# Fitting a minibinder to a strand edge of TonB

An exposed β-strand edge poses a mixed chemical problem. Its backbone offers hydrogen bonds to a partner in the proper register, while the side chains around it may be oily, polar or charged. On the energy transducer TonB from Sphingomonas, such an edge lay among methionines, aromatic rings and loops rich in glycine and basic residues. This review compares variants of a 67-residue minibinder at that site. All structures were computed, and every verdict on binding is a prediction from a modelled interface rather than a measurement.

Target sequence, possibly a single domain of the protein: MPPMMVMLVSLAGGALQVQPSPPSQGVAISPPKPAMRQGGSIGKSAYPAEALKRRQDGTTTLTVHVSSKGKVTTCSITETSGSTSLDDASCAFVRSVRFDPARDENGRAVEGDARFPMTWRLPKD

Starting binder: MKKIKYEDVTEDEAYEIGKEILKDLDEDPDDFELLLFFPIDGEGTILVFMFLEKKTGNEINYIKRLN

Backbone model:
Amino acid sequence: MPPMMVMLVSLAGGALQVQPSPPSQGVAISPPKPAMRQGGSIGKSAYPAEALKRRQDGTTTLTVHVSSKGKVTTCSITETSGSTSLDDASCAFVRSVRFDPARDENGRAVEGDARFPMTWRLPKD
Amino acid sequence: MKKIKYEDVTEDEAYEIGKEILKDLDEDPDDFELLLFFPIDGEGTILVFMFLEKKTGNEINYIKRLN
Repeated sequence: MPPMMVMLVSLAGGALQVQPSPPSQGVAISPPKPAMRQGGSIGKSAYPAEALKRRQDGTTTLTVHVSSKGKVTTCSITETSGSTSLDDASCAFVRSVRFDPARDENGRAVEGDARFPMTWRLPKD
Repeated sequence: MKKIKYEDVTEDEAYEIGKEILKDLDEDPDDFELLLFFPIDGEGTILVFMFLEKKTGNEINYIKRLN
């Protein structure tokens, strides 16, 4: 039973090694970003037919969780547009988009959250 | 004007930016509808504009750096 060896290390460098629970979310210093190309399709975004029929528009604000591989793993509506159709379409859209993942201070890919305001605009007649 | 960001862009301003994008592409803005715009960078200086071409139903994505 060598508790003395542990205690000696503690006294020489402090006993802080016994403090558990570093909060171990990767420390992202840049958020996930959609990987986009000029003129290309970045995801599927049809204005929902129900929202067109009801003349609904507005801004859906999403919070997405993006894996270190650039995949959306959750999509949450943090501010509704006022239209369930537009909110759902916004989540469907971001789930179809490939992301550049969050990066830590060493440039390594880590999981992270991103907040996206998405503004839907009705066609003008 | 420098340093325009998504948070500074109103719906009317987005519409005007969209028309300029289409004119720069040699397209008639009246043939398109701007349906969706959103930022893709953390500072909100790079926006995606998504247009519907009215006659075809095709969607066209354009990435605009504000400045």

Each design was made from the best one so far, called the template, and compared with it. Substitutions always refer to the binder, and TonB residues are marked as the target's.

## Binder loops and the polar flank

The first design carried Gly42→Glu, at a loop position that had no steady contact with the target. It came out behind the starting template in the prediction. The binder could not be placed reliably, and with no glycine contact to lose, the contacts did not explain why.

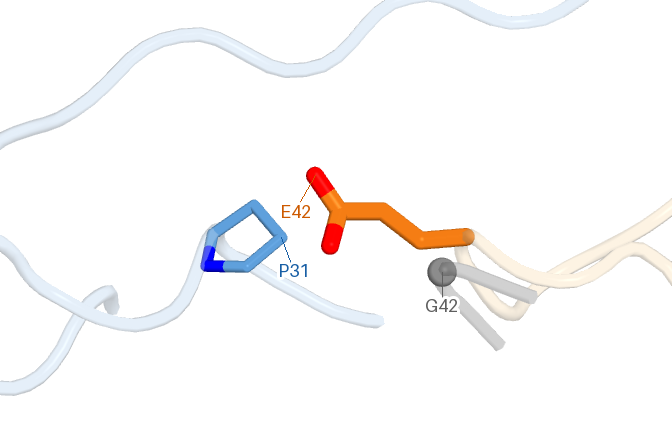
Gly42→Glu near target Pro31, with the old residue in gray, the new side chain in orange and the target in blue. Dashes in these pictures mark polar contacts in a single prediction; the text goes by what most predictions agree on, which may be fewer bonds.

Tyr6→Ile replaced a loop residue that lay against target Pro117 and hydrogen-bonded to target Thr119. The substitution was predicted to be harmful, and no trustworthy pose emerged. Isoleucine has neither a flat ring nor a hydroxyl, so it probably could not reproduce tyrosine's combination of packing and polar contact.

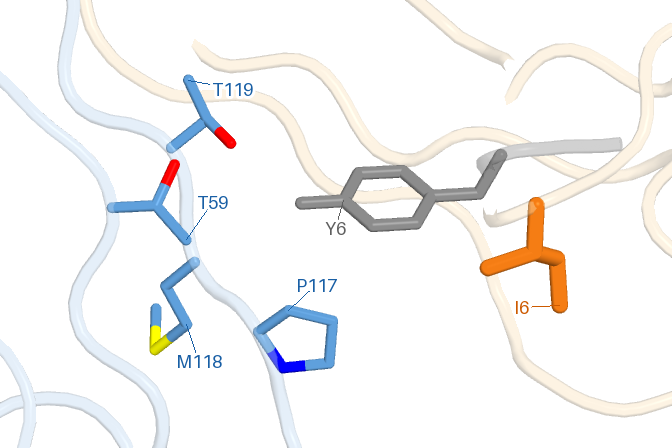
Tyr6→Ile, laid onto the template's pose, with target Pro117, Met118 and Thr119.

On the binder's third strand, Glu59→Tyr changed a residue that touched target Ser45 and hydrogen-bonded both to it and to the backbone of target Ala46. This design came out far behind in the prediction, with its position on the target uncertain. A bulky ring may have suited this polar loop less well than a flexible carboxylate.

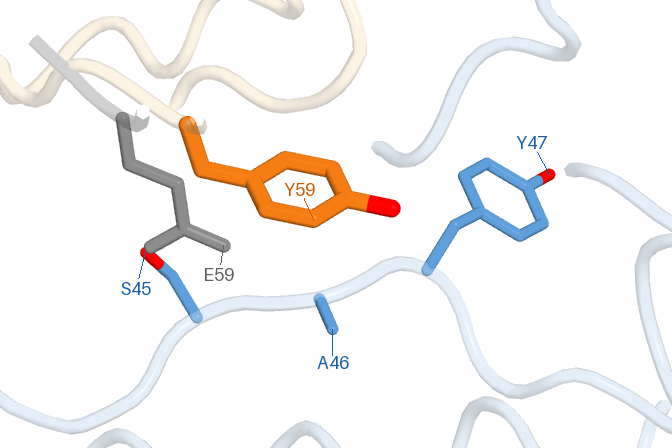
Glu59→Tyr beside target Ser45, Ala46 and Tyr47.

## The paired strands

Leu34→Phe + Leu36→Lys + Asn61→Arg altered the first and third strands. Leu34 had rested on target Arg121, and Leu36 on target Met118, Thr119 and Trp120, while Asn61 had hydrogen-bonded to the backbone of target Gly39 and Gly40. The combination was predicted to be severely damaging and gave no dependable complex. Placing lysine against methionine and tryptophan was a plausible cost, although its effect could not be separated from the other substitutions.

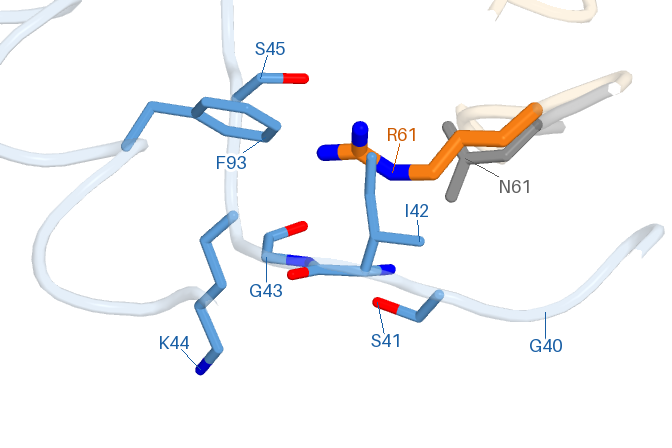
Asn61→Arg, overlaid on the template's pose, with the target loop from Gly40 to Ser45 and target Phe93.

The next design combined Glu33→Ser + Phe37→Glu + Gly42→Glu. Glu33 had touched target Pro123 and hydrogen-bonded to the backbone of target Lys124. Phe37 had lain against target Thr119 and paired with its backbone, whereas Gly42 had no regular partner. The design came out far ahead in the prediction and became the template.

Glu37 kept the contacts with target Thr119 and added packing and a salt bridge with target Arg121. Ser33 still touched target Pro123, and Glu42 reached target Pro31. Elsewhere, binder Tyr15 gained a hydrogen bond to the backbone of target Leu122 and binder Phe38 met target Phe116, while binder Leu35 left target Pro123. The new charge pair was an appealing explanation, but no design tested Phe37→Glu alone. Gly42→Glu by itself had fallen behind, so the gain presumably required at least one of its companions.

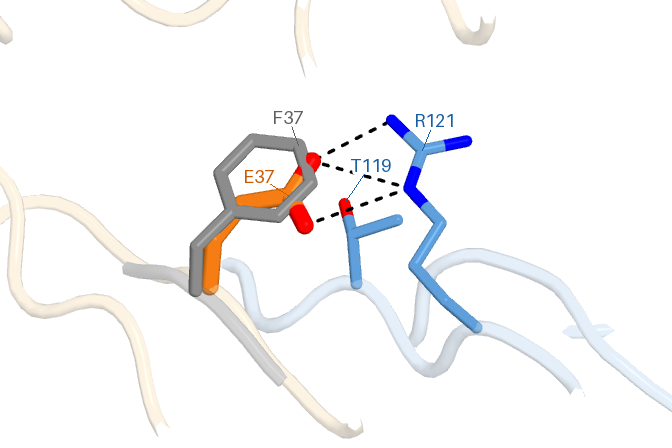
Phe37→Glu with target Thr119 and Arg121.

## The sheet face and its rim

Leu34→Gln + Val48→Tyr + Glu59→Tyr spanned the binder's sheet. In the new template, Leu34 contacted target Arg121, Val48 contacted target Met36, and Glu59 only grazed target Ser45 and Ala46. The prediction put this design far behind, without a clear binding arrangement. Tyr59 had already been unfavorable alone and may have been so again, while the larger residue at position 48 could have added crowding.

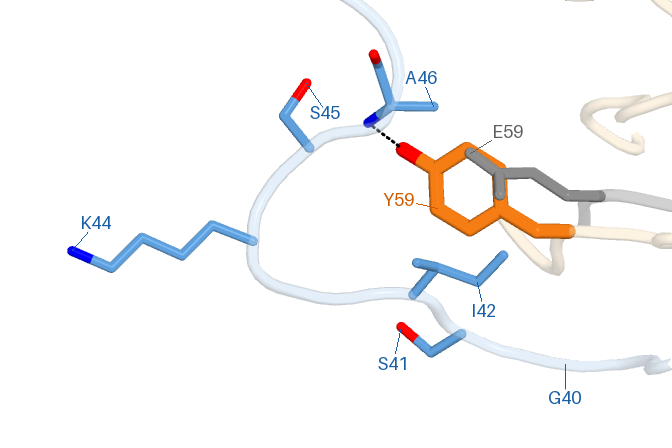
Glu59→Tyr beside the target loop that includes Lys44, Ser45 and Ala46.

Thr10→Trp + Lys54→Pro + Tyr62→Leu involved more peripheral positions. Thr10 had brushed target Arg121, Lys54 had made glancing contact with target Lys124 and Asp125, and Tyr62 had leaned on target Gln38. Together the substitutions were predicted to be very harmful. No reliable pose was available to show why, though proline could have strained its loop and leucine might not have replaced the tyrosine ring.

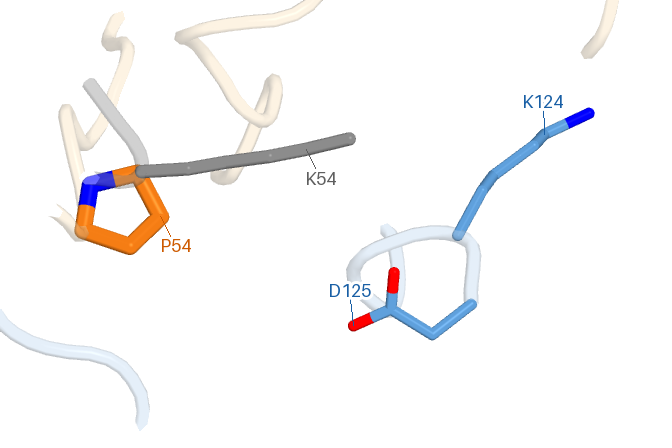
Lys54→Pro near target Lys124 and Asp125.

In Tyr6→Arg + Pro39→Val + Met50→Gln, both Tyr6 and Pro39 had sat against target Pro117, with Tyr6 also hydrogen-bonding to target Thr119. Met50 had nestled among target Ile42, Ser45 and Phe93. This design fell far behind in the prediction, and its docking was unresolved. Disturbed packing around the target proline, or a polar amide on a largely oily patch, could each have contributed.

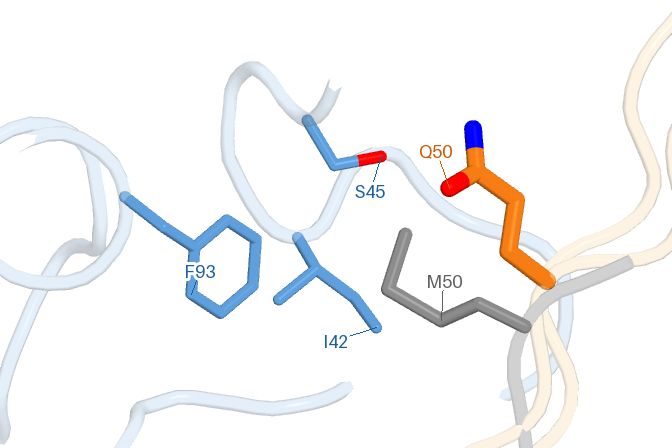
Met50→Gln, superimposed on the template's pose, with target Ile42, Ser45 and Phe93.

Thr10→Tyr + Ala14→Val + Phe38→Met followed. Thr10 and Ala14 had scarcely reached target Arg121, whereas Phe38 was packed among target Met36, Phe93, Phe116 and Met118. The set was predicted to be damaging. Val14 now pressed on target Arg121 and binder Glu11 formed a salt bridge with it, but Tyr10 found no lasting partner. Met38 kept the old contacts except target Met36. Binder Tyr6 lost its packing on target Pro117, and binder Tyr15 its bond to target Leu122. Those losses may have outweighed the gains, though no single substitution could be blamed.

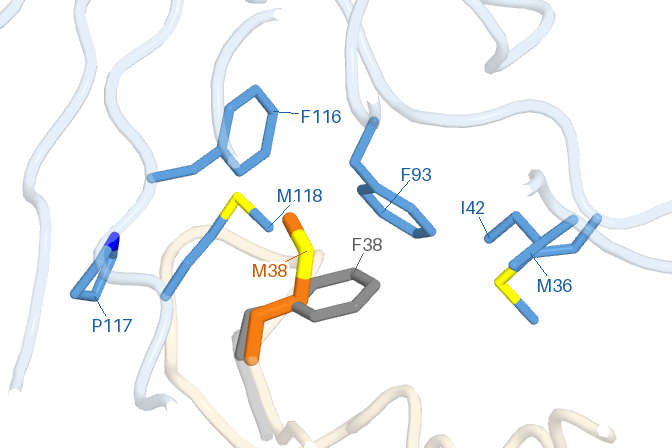
Phe38→Met among target Met36, Ile42, Phe93, Phe116 and Met118.

Tyr62→Ile changed only the third-strand residue that leaned on target Gln38. It came out far behind in the prediction. Ile62 made no persistent contact, binder Tyr15 lost its bond to target Leu122, and binder Phe38 parted from target Met36. New contacts from binder Lys54 to target Lys124 and from binder Asn61 to target Ser41 did not compensate. The ring may have helped to seat the binder in a way that shorter aliphatic side chains could not, consistent with the earlier Leu62 design.

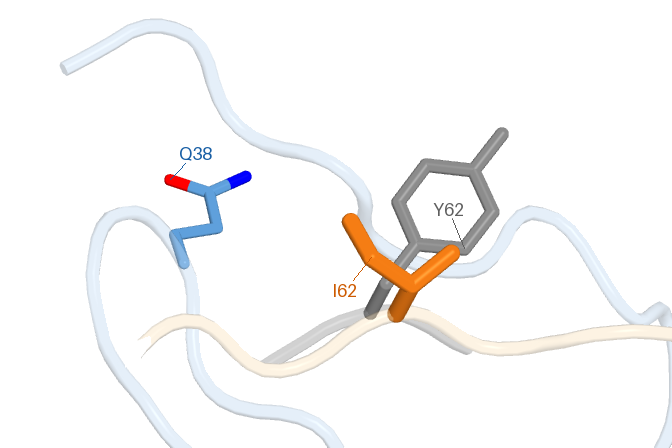
Tyr62→Ile next to target Gln38.

## The strand edge at target Thr119 and Arg121

Leu34→Phe + Leu36→Glu + Glu37→Pro lay entirely within the pairing strand. Leu34 had touched target Arg121, and Leu36 had covered target Met118, Thr119 and Trp120. Glu37 had supplied a backbone bond to target Thr119 and the salt bridge to target Arg121. The design was predicted to be strongly damaging and could not be docked with confidence. A charge on the hydrophobic face and a proline within the strand were both likely liabilities.

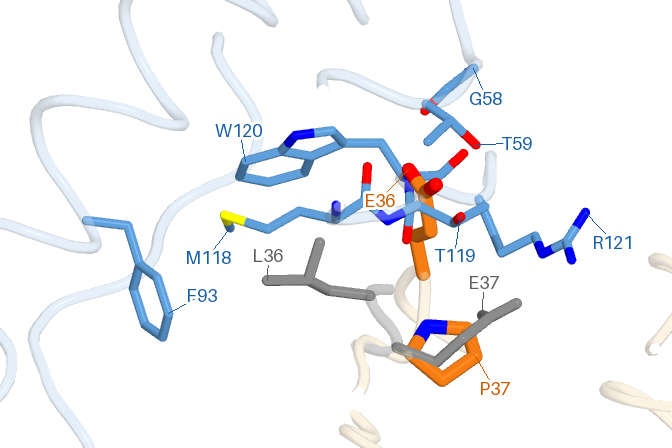
Leu36→Glu + Glu37→Pro, laid onto the template's pose, along target Met118 to Arg121.

Glu37→Pro was then made alone, replacing the same partner of target Thr119 and Arg121. It too came out far behind in the prediction, with no credible pose, so this substitution was sufficient for a large loss. Proline lacks both an amide hydrogen and a charge, and it probably disrupted strand pairing as well as removing the salt bridge.

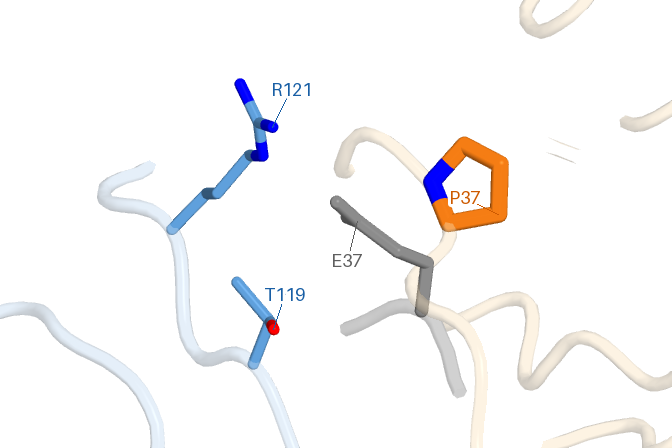
Glu37→Pro opposite target Thr119 and Arg121.

Leu35→Phe + Glu37→His + Phe38→Met altered the backbone partners of target Arg121 and Thr119, respectively, along with the ring packed among target Met36, Phe93, Phe116 and Met118. The combination was predicted to be tolerated, ranking about level with the template, which was retained. The backbone pairing survived. Phe35 spread over target Ser45, Ala46, Tyr47 and Trp120, His37 hydrogen-bonded to target Arg121, and Met38 kept most of the hydrophobic contacts. A hydrogen bond may have partly replaced the salt bridge, or the extra packing may have offset its loss.

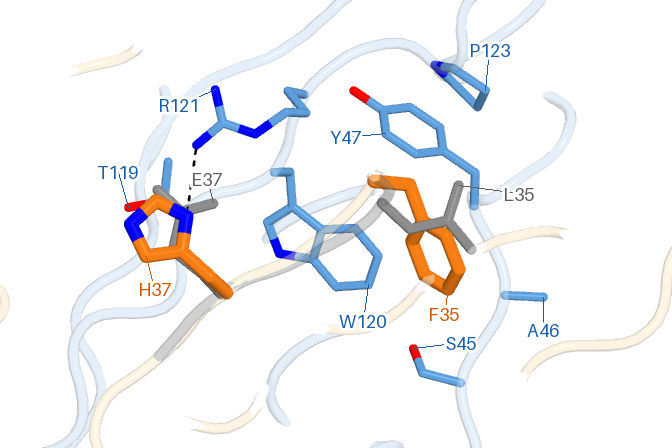
Leu35→Phe + Glu37→His with target Tyr47, Thr119, Trp120 and Arg121.

## The loop near target Pro31

Glu42→Asp shortened the loop side chain that touched target Pro31 while preserving its charge. The substitution was predicted to be advantageous, and this design became the template. Asp42 itself had no steady target contact. Binder Glu59 gained a hydrogen bond to the backbone of target Ser45, and binder Phe38 exchanged target Met36 for target Ile42, which binder Met50 no longer touched. Aspartate often suits turns and may have adjusted how the sheet sat, but the contacts at position 42 did not explain the gain.

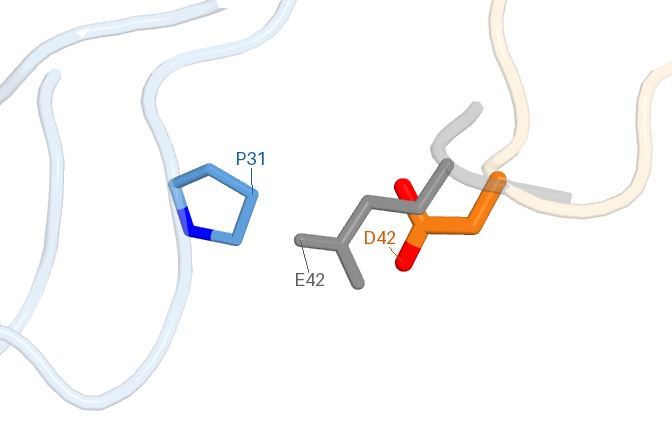
Glu42→Asp near target Pro31.

## Around target Arg121 and Lys124

Glu37→Trp replaced the residue that paired with target Thr119 and formed a salt bridge with target Arg121. The prediction placed it far behind the new template. Trp37 kept the backbone bond and packed against both residues, but the salt bridge was gone. Binder Glu11 formed one with target Arg121 instead, while binder Ala14 lost contact with that arginine and binder Tyr6 lost a bond to the backbone of target Met118. Alongside the histidine design, this suggested that position 37 favored a polar partner for the arginine over aromatic bulk.

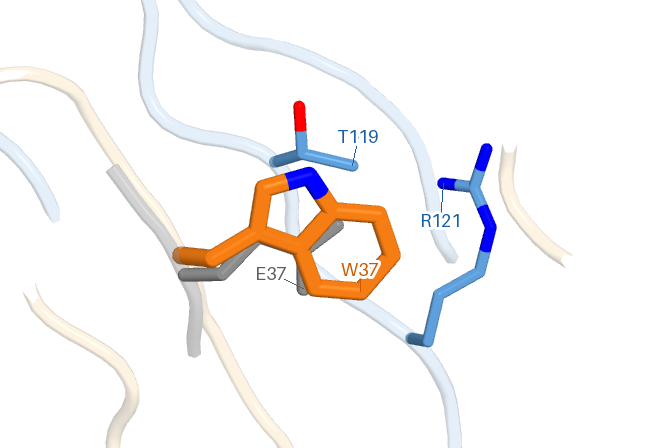
Glu37→Trp beside target Thr119 and Arg121.

Tyr6→Gln + Tyr15→Glu + Leu35→Tyr involved a loop, the helix and the pairing strand. Tyr6 had engaged target Pro117 through Thr119. Tyr15 had lain against target Arg121 and Lys124 while bonding to the backbone of target Leu122. Leu35 had paired with target Arg121 and touched target Ser45, Tyr47 and Trp120. The combination was predicted to be highly harmful.

Gln6 still engaged target Pro117 and Thr119 but lost the bond to target Met118. Glu15 traded the tyrosine's contacts for a salt bridge with target Lys124, and Tyr35 hydrogen-bonded to target Ser45. Binder Met50 and Asn61 lost their packing on target Phe93 and Ile42, respectively. The new polar contacts apparently did not repay the lost packing, although the share of each substitution remained unknown.

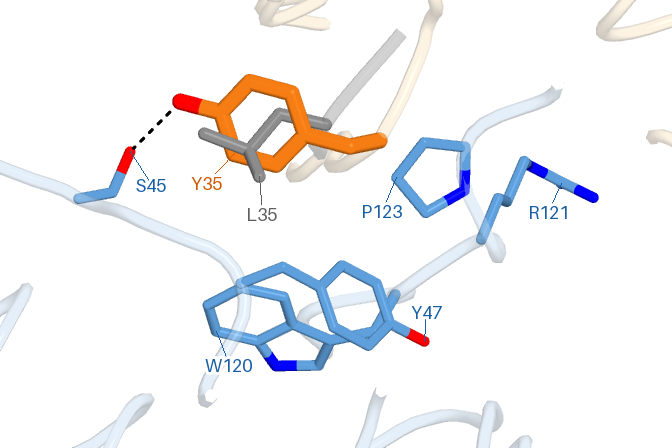
Leu35→Tyr among target Ser45, Tyr47, Trp120, Arg121 and Pro123.

## The interface as a whole

The best design differed from the start by Glu33→Ser + Phe37→Glu + Gly42→Asp. It came out far ahead of the starting binder in the prediction, with a confidently modelled interface.

Its sequence: MKKIKYEDVTEDEAYEIGKEILKDLDEDPDDFSLLLEFPIDDEGTILVFMFLEKKTGNEINYIKRLN

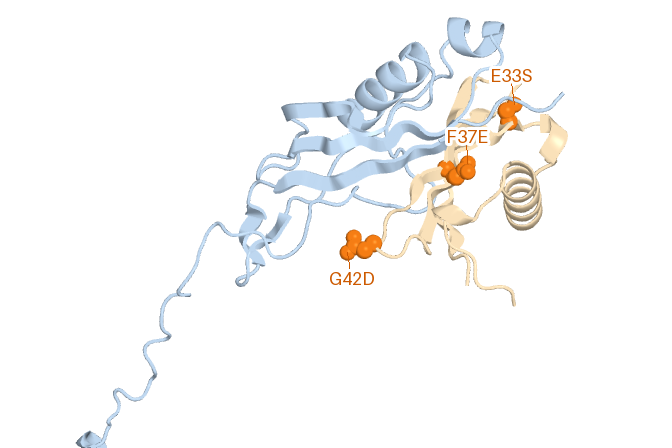
The whole final complex, with the target in pale blue, the binder in pale orange and side chains that differ from the start as orange spheres.

The predictions favored a binder strand paired through the backbone at positions 35 and 37 with target Arg121 and Thr119. At position 37 they favored glutamate facing the arginine, with histidine tolerated in one combination. Binder Leu36, Phe38, Val48 and Met50 supplied a nonpolar surface for the patch formed by target Met36, Ile42, Phe93, Phe116, Met118 and Trp120.

Around that core, the predictions favored tyrosine at binder position 6, glutamate at 59 beside target Ser45, and aspartate over glutamate at 42. Tyrosine was also preferred at 62, although its contact with target Gln38 did not persist in the best design. Binder Tyr15 covered target Arg121 and Lys124, but was never tested alone.

The clearest things to avoid, each predicted to be harmful as a single substitution, were proline or tryptophan at 37, isoleucine at 6 or 62, and tyrosine at 59. Charged residues at 36 and glutamine at 50 also appeared unfavorable, but that evidence came only from combined substitutions. Overall, the predictions favored intact strand pairing, a nonpolar face over the target's hydrophobic patch, and a polar partner at position 37 for target Arg121.